The target is a DUF2384 domain-containing protein from Rhodanobacteraceae, possibly a single domain of it.

Target sequence: MNAIEEGVLSMHNSESFKHMGARLEELHAAREQAAFAAFSMLEERWNEFSDMLIIGLGDRTRAVWWMCTRQRSLEGKNAYQVIADGEQDRLWDVVEDLCGTQEC

Starting minibinder sequence: NNNSNLSSSERRRALTRAIINTLKFFYKVGQLDEEEAEEALELAEIKAEEEEPITIQEALEILLEILEEIGVEVDPESVYMFLYEFAKA

Modelled complex:
Amino acid sequence: MNAIEEGVLSMHNSESFKHMGARLEELHAAREQAAFAAFSMLEERWNEFSDMLIIGLGDRTRAVWWMCTRQRSLEGKNAYQVIADGEQDRLWDVVEDLCGTQEC
Amino acid sequence: NNNSNLSSSERRRALTRAIINTLKFFYKVGQLDEEEAEEALELAEIKAEEEEPITIQEALEILLEILEEIGVEVDPESVYMFLYEFAKA
Repeated sequence: MNAIEEGVLSMHNSESFKHMGARLEELHAAREQAAFAAFSMLEERWNEFSDMLIIGLGDRTRAVWWMCTRQRSLEGKNAYQVIADGEQDRLWDVVEDLCGTQEC
Repeated sequence: NNNSNLSSSERRRALTRAIINTLKFFYKVGQLDEEEAEEALELAEIKAEEEEPITIQEALEILLEILEEIGVEVDPESVYMFLYEFAKA
């Protein structure tokens, strides 16, 4: 083990926690950026669905996070996984139920 | 600390409201069934009164504890994001 590896292992507690905190913030920002980018793509490719979801959940940011959350109504998948599995009609029916057919 | 004192009482009520609204949202979207939602809301009133949360982290702990007690699993980061959205104004 060389001195560089020992130097990394001997980081101060305060500096180690600052580094870990910065890494966690970077990961959260990357996840947020990906979530919003994916939703922008959804709006472009399936705008009727994204509009229904935003109206039904009352807020675009809620819709962004709903799409990324594993749902019991989707058998433990998130909505992007359901789309990837080719089950868009089932996803539509789930969202239509939670938004109510009166909004369409 | 003028902002902090007024914010403490209003923040506790806002965080309690955010917990309740998050649970109601989970019922709306099917993460909770009717019985689970009724139990969760009762627990929320009890725990918020006992713990009097004034930070989002304290409110998150209450919400996660409620979900664990009723046996409902929701991704903790998603729980935080919805709680945060309901807590901001």

Every structure and outcome here is a model's prediction, and none comes from experiment.

Is changing binder valine 29 to phenylalanine and glutamine 31 to threonine a downgrade from the reference, the best design so far?

Prediction: Yes, a large downgrade. In the reference, Val29 on helix 1 rests against target Trp66 and Leu98, and loop residue Gln31 hydrogen-bonds to target Arg70, Gln71 and Arg72. The variant has no reliable pose, perhaps because phenylalanine is too bulky or threonine too short.

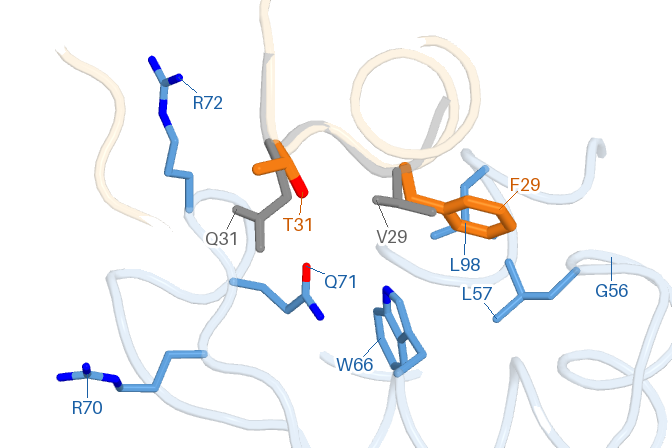
Phe29 and Thr31 overlaid on the reference pose near target Trp66 and Arg72, with old side chains gray, new ones orange and target residues blue. Only one of the repeated predictions is pictured each time, with dashes for its possible hydrogen bonds; the text goes by what most predictions agree on, which may be fewer bonds.

Is binding enhanced by the leucine 67 to phenylalanine variant?

Prediction: No, diminished. Neither side chain at this helix 3 position keeps contact with the target. Binder Gln31 loses its hydrogen bond to target Gln71, and binder Asp75 its salt bridge to target Arg70, suggesting an indirect effect.

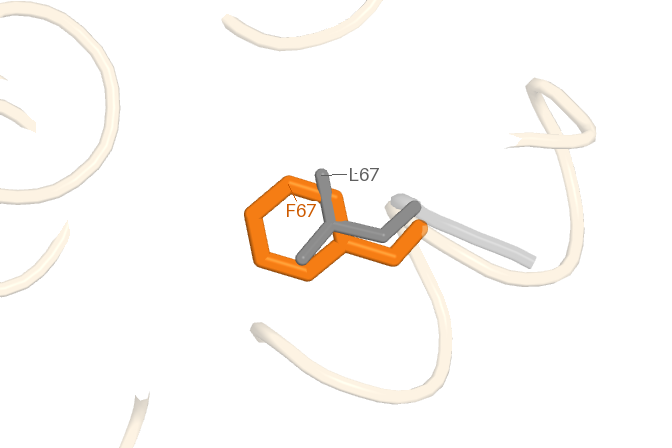
Leucine 67 to phenylalanine, with no target residue close enough to draw.

Is the interaction likely to be reinforced by leucine 60 to phenylalanine?

Prediction: Yes, likely reinforced, and this variant becomes the reference. Neither residue at this helix 3 position touches the target steadily here, so contacts do not explain the gain.

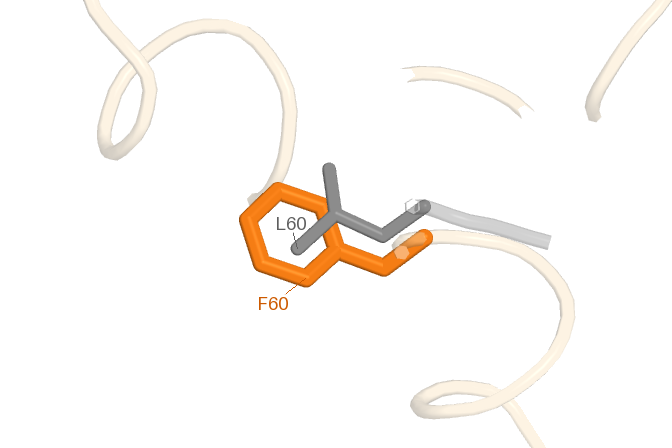
Leucine 60 to phenylalanine, with no target residue within drawing range.

Is combining lysine 28 to arginine, methionine 81 to phenylalanine, phenylalanine 82 to leucine and glutamate 85 to methionine neutral for binding?

Prediction: No, it's very detrimental. The pose shifts. Arg28 adds hydrogen bonds to target Gly56 and Gln102, but on helix 4, Leu82 keeps only target Trp65, where phenylalanine also covered Arg62 and Trp66. The smaller side chain may underfill that patch, though no substitution is isolated.

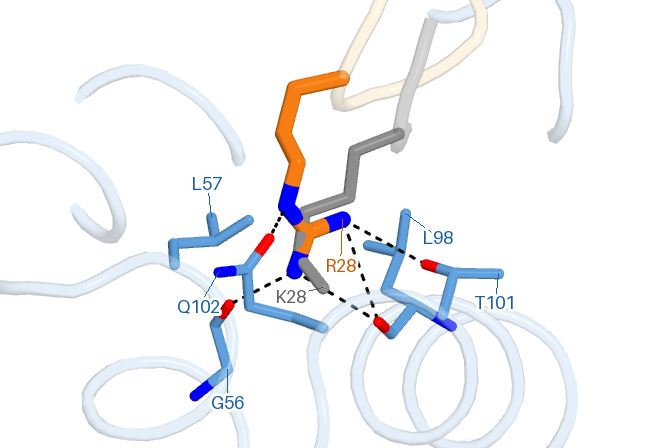
Lysine 28 to arginine near target Gly56, Leu98 and Gln102.

Should leucine 32 to lysine, aspartate 33 to glutamate, aspartate 75 to glutamate and glutamate 85 to arginine together be considered a downgrade?

Prediction: Yes, a severe one, with no dependable pose. In the reference, loop residues 32 and 33 only graze target Arg72, while Asp75 pairs with target Arg70. Arg85 would remove a like-charge pairing with target Asp59, but any benefit is hidden.

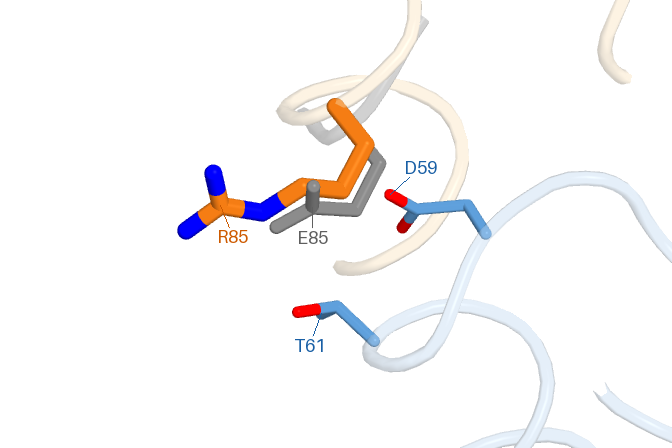
Glutamate 85 to arginine overlaid on the reference pose beside target Asp59 and Thr61.

Is binding enhanced by valine 29 to threonine with glutamine 31 to methionine?

Prediction: No, greatly diminished. The more polar Thr29 only brushes target Trp66, which valine packed against. Met31 keeps its backbone hydrogen bond to target Arg72, but lacks the amide that bonded to the target's loop. Either loss could matter.

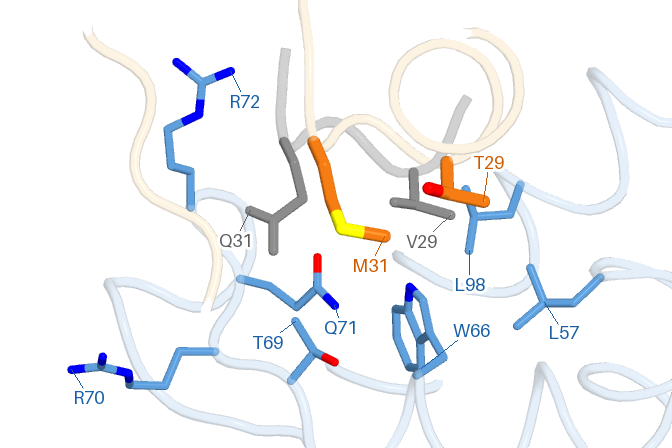
Thr29 and Met31 near target Trp66, Gln71 and Arg72.

Is the interaction likely to be reinforced by glutamate 77 to phenylalanine with phenylalanine 82 to tyrosine?

Prediction: No, likely badly undermined. No convincing pose emerges. The first substitution removes helix 4's salt bridge to target Arg31, and the second may force a hydroxyl into the patch around target Trp65 and Trp66.

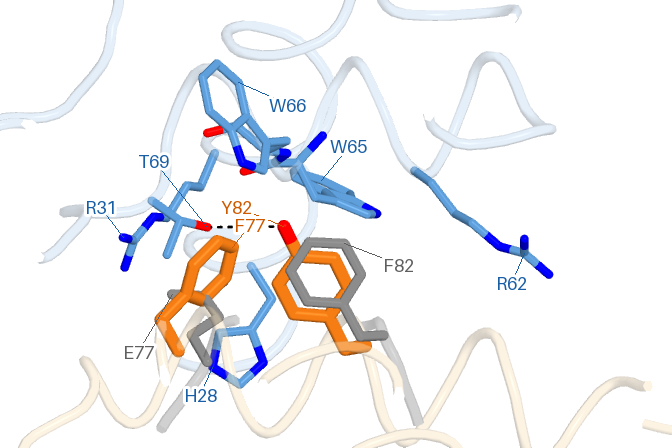
Phe77 and Tyr82 with target Arg31, Trp65 and Trp66.

Is glutamate 36 to tryptophan a neutral change as far as binding goes?

Prediction: No, it's strongly detrimental. Glu36 on helix 2 forms a salt bridge with target Arg72, whereas tryptophan makes no lasting contact. Binder Gln31 and Asp75 also lose hydrogen bonds, so the charge pair probably helps steady the binder against that target loop.

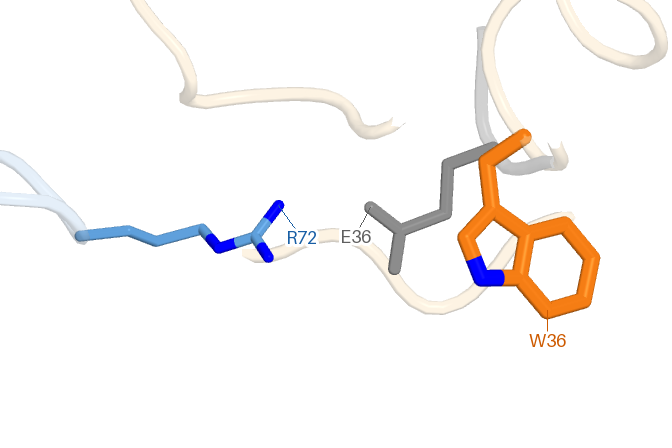
Glutamate 36 to tryptophan beside target Arg72.

Should the serine 78 to alanine variant be considered a downgrade?

Prediction: Yes, a downgrade. Ala78 on helix 4 still touches target Thr69 but loses serine's hydrogen bond to it, and binder Asp75 loses one to the backbone of target Arg70. Alanine seems to keep the bulk with nothing polar to offer in return.

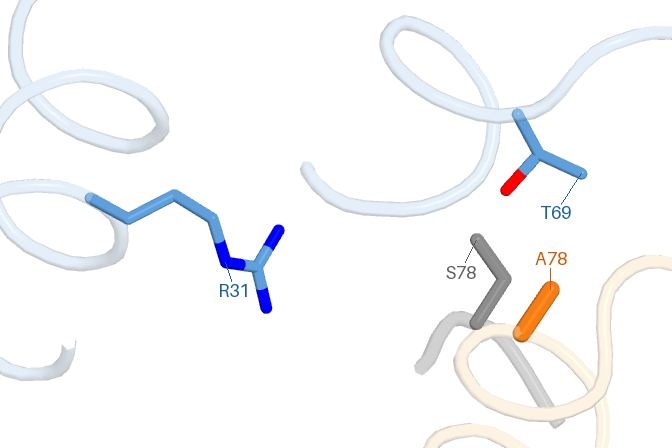
Serine 78 to alanine near target Thr69 and Arg31.

Is binding enhanced by lysine 47 to tyrosine, isoleucine 62 to valine, serine 78 to glycine and methionine 81 to glutamate together?

Prediction: Yes, enhanced, and all four pass into the reference. Glu81 keeps methionine's packing on target His28 and Trp65, adds a hydrogen bond to His28, and takes over the salt bridge to target Arg31 from binder Glu77. Binder Tyr80 now hydrogen-bonds to target Glu25. Positions 47 and 62 make no steady contact, and Gly78 hardly meets target Thr69, so serine's bond is dispensable in this combination.

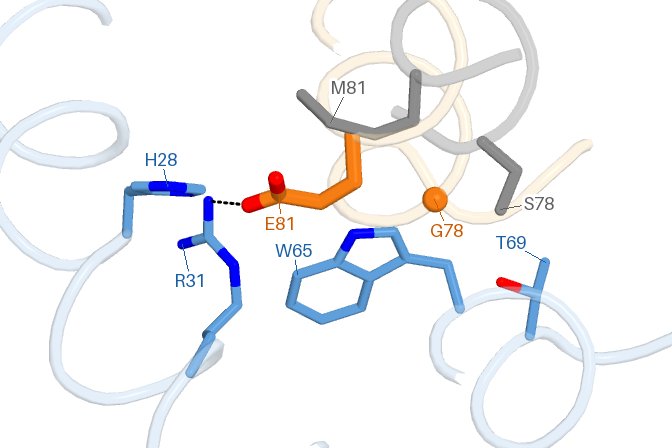
Glu81 and Gly78 with target His28, Arg31, Trp65 and Thr69.

Is the interaction likely to be reinforced by phenylalanine 25 to valine, aspartate 75 to serine, tyrosine 80 to isoleucine and phenylalanine 82 to leucine?

Prediction: No, likely severely undermined, leaving no credible pose. Three aromatic rings go at once: Phe25 from target Leu57 and Arg62, Tyr80 from target Glu25, and Phe82 from the target's tryptophan patch. The charge facing target Arg70 also goes, so no single cause stands out.

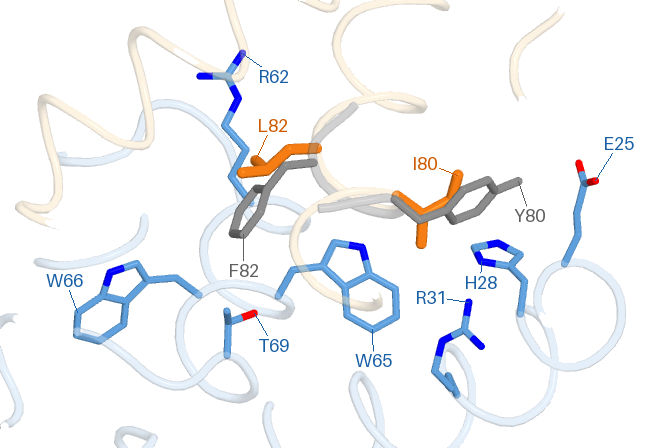
Ile80 and Leu82 overlaid on the reference pose near target Glu25, Trp65 and Trp66.

Is combining aspartate 75 to tyrosine, glutamate 77 to glutamine, tyrosine 80 to asparagine and phenylalanine 86 to glutamate neutral for binding?

Prediction: No, it's highly detrimental. Glu86 replaces packing on target Arg62 with a salt bridge, but Tyr75 loses the hydrogen bond to target Arg70, Gln77 only skims target Arg31, and Asn80 leaves target Glu25. One new charge pair apparently cannot offset these losses.

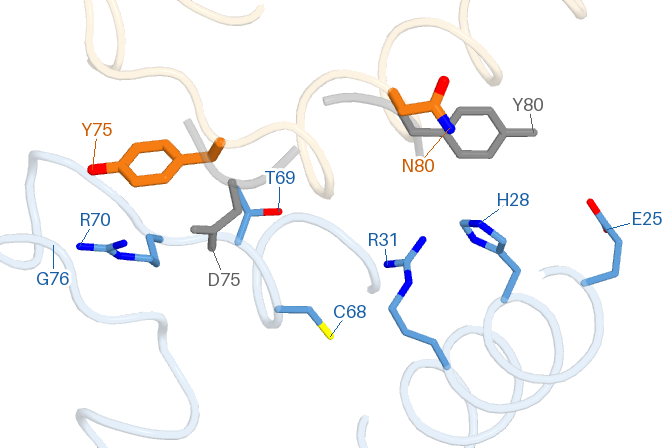
Tyr75 and Asn80 with target Arg70 and Glu25.

Should the glutamate 81 to methionine variant be considered a downgrade?

Prediction: Yes, a large one. Methionine still packs on target His28 and Trp65, but the hydrogen bond to His28 and salt bridge to target Arg31 vanish. Binder Glu77 regains that bridge, while binder Tyr80 loses target Glu25. This lone reversal shows that Glu81 matters to the reference, probably through its carboxylate.

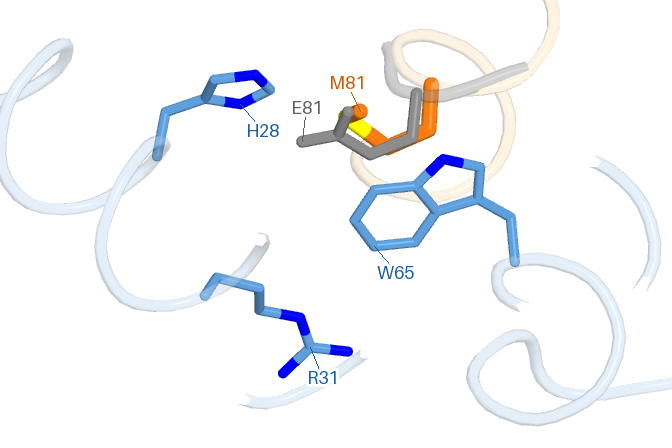
Glutamate 81 to methionine beside target His28, Arg31 and Trp65.

Is binding enhanced by aspartate 75 to glutamate, glutamate 77 to methionine, glutamate 81 to aspartate and glutamate 85 to glycine?

Prediction: No, sharply diminished. Asp81 keeps the salt bridge to target Arg31 but no longer reaches His28, hinting that length matters alongside charge. Glu75 also loses target Thr69, and Gly85 leaves target Thr61 and may weaken helix 4.

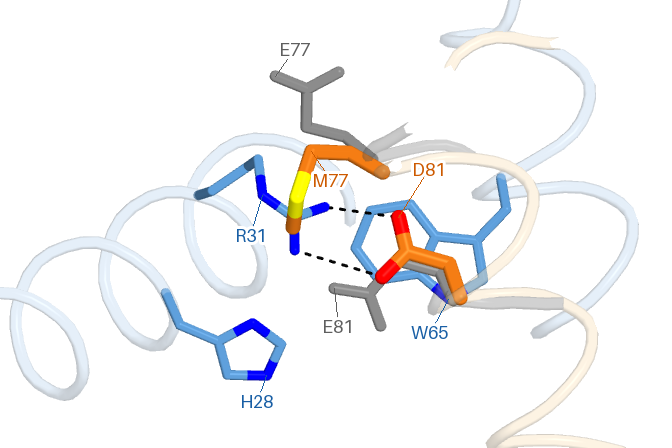
Asp81 and Met77 near target His28, Arg31 and Trp65.

Is the interaction likely to be reinforced by glutamine 31 to methionine with tyrosine 80 to glutamate?

Prediction: No, likely much undermined. Met31 touches target Gln71 but gives up glutamine's side-chain hydrogen bonds. Glu80 loses contact with target Glu25, plausibly because the two negative charges repel.

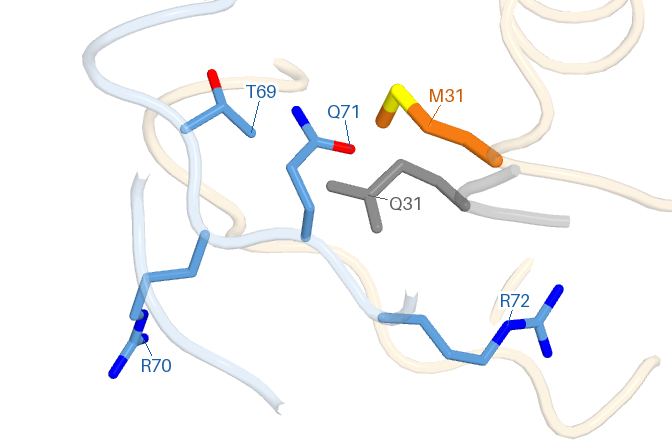
Glutamine 31 to methionine beside target Arg70, Gln71 and Arg72.

Is glutamine 31 to asparagine with leucine 64 to methionine neutral for binding?

Prediction: No, it's beneficial, and both join the reference. Asn31 loses the bond to target Arg70, but its shorter amide still hydrogen-bonds to Gln71 and the Arg72 backbone. On helix 3, Met64 packs against target Phe17, where leucine made no steady contact. Either could account for the gain.

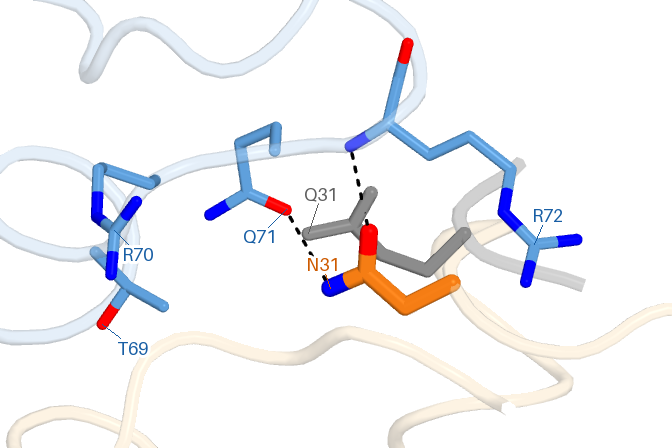
Glutamine 31 to asparagine beside target Gln71 and Arg72.

Should the glutamate 61 to alanine variant be considered a downgrade?

Prediction: No, essentially a lateral move, and the reference stays. Like glutamate, Ala61 on helix 3 lies against target Phe17 and Lys18, so the charge seems to add little.

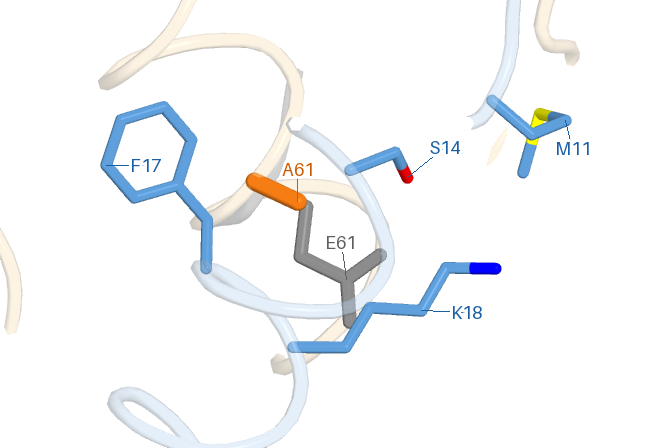
Glutamate 61 to alanine near target Phe17 and Lys18.

Is binding enhanced by glutamate 81 to serine, phenylalanine 82 to tryptophan, glutamate 85 to glutamine and phenylalanine 86 to methionine?

Prediction: No, diminished. Trp82 retains phenylalanine's contacts and adds a hydrogen bond to target Thr69, and Gln85 removes a like-charge pairing with target Glu32. These gains seem outweighed as Ser81 loses target His28 and Arg31, and Met86 only grazes target Arg62.

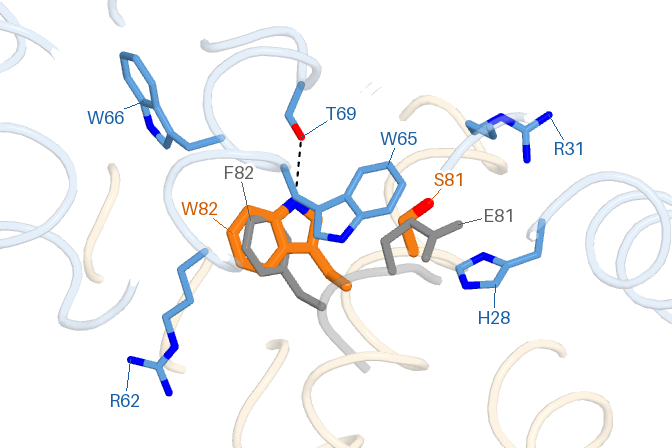
Trp82 and Ser81 with target His28, Arg31, Trp65 and Thr69.

The best design overall is the variant that introduces Asn31 and Met64, and it also carries Tyr47, Phe60, Val62, Gly78 and Glu81. It has a confidently modelled interface and is predicted to bind far better than the start.

Final sequence: NNNSNLSSSERRRALTRAIINTLKFFYKVGNLDEEEAEEALELAEIYAEEEEPITIQEAFEVLMEILEEIGVEVDPEGVYEFLYEFAKA

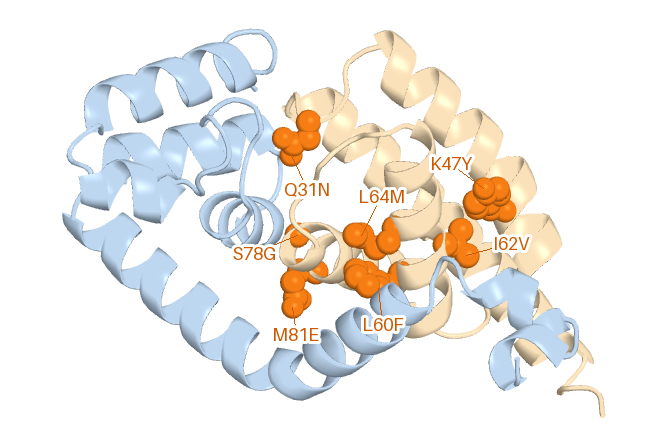
The final complex, with the target pale blue, the binder pale orange and side chains that differ from the start as orange spheres.

The predictions favor well-placed polar groups around a hydrophobic center. The clearest evidence supports binder Glu36 facing target Arg72, and Glu81 reaching target His28 and Arg31. Combined substitutions also point to an amide at binder position 31 for target Gln71 and Arg72, and Asp75 for target Arg70.

For packing, they favor binder Phe82 over target Arg62, Trp65 and Trp66, flanked by Phe25, Val29 and Phe86, with Tyr80 against target Leu24 and Glu25. In the final model, helix 3 adds Phe60 on target Met20, Gly21 and Leu24, and Met64 on target Phe17, while binder position 61 tolerates alanine.

The predictions disfavor tryptophan at binder position 36, methionine at 81, phenylalanine at 67 and alanine in place of Ser78. On less direct evidence, they also argue against losing the amide at 31, replacing Val29, or giving up the aromatic rings at 80 and 82.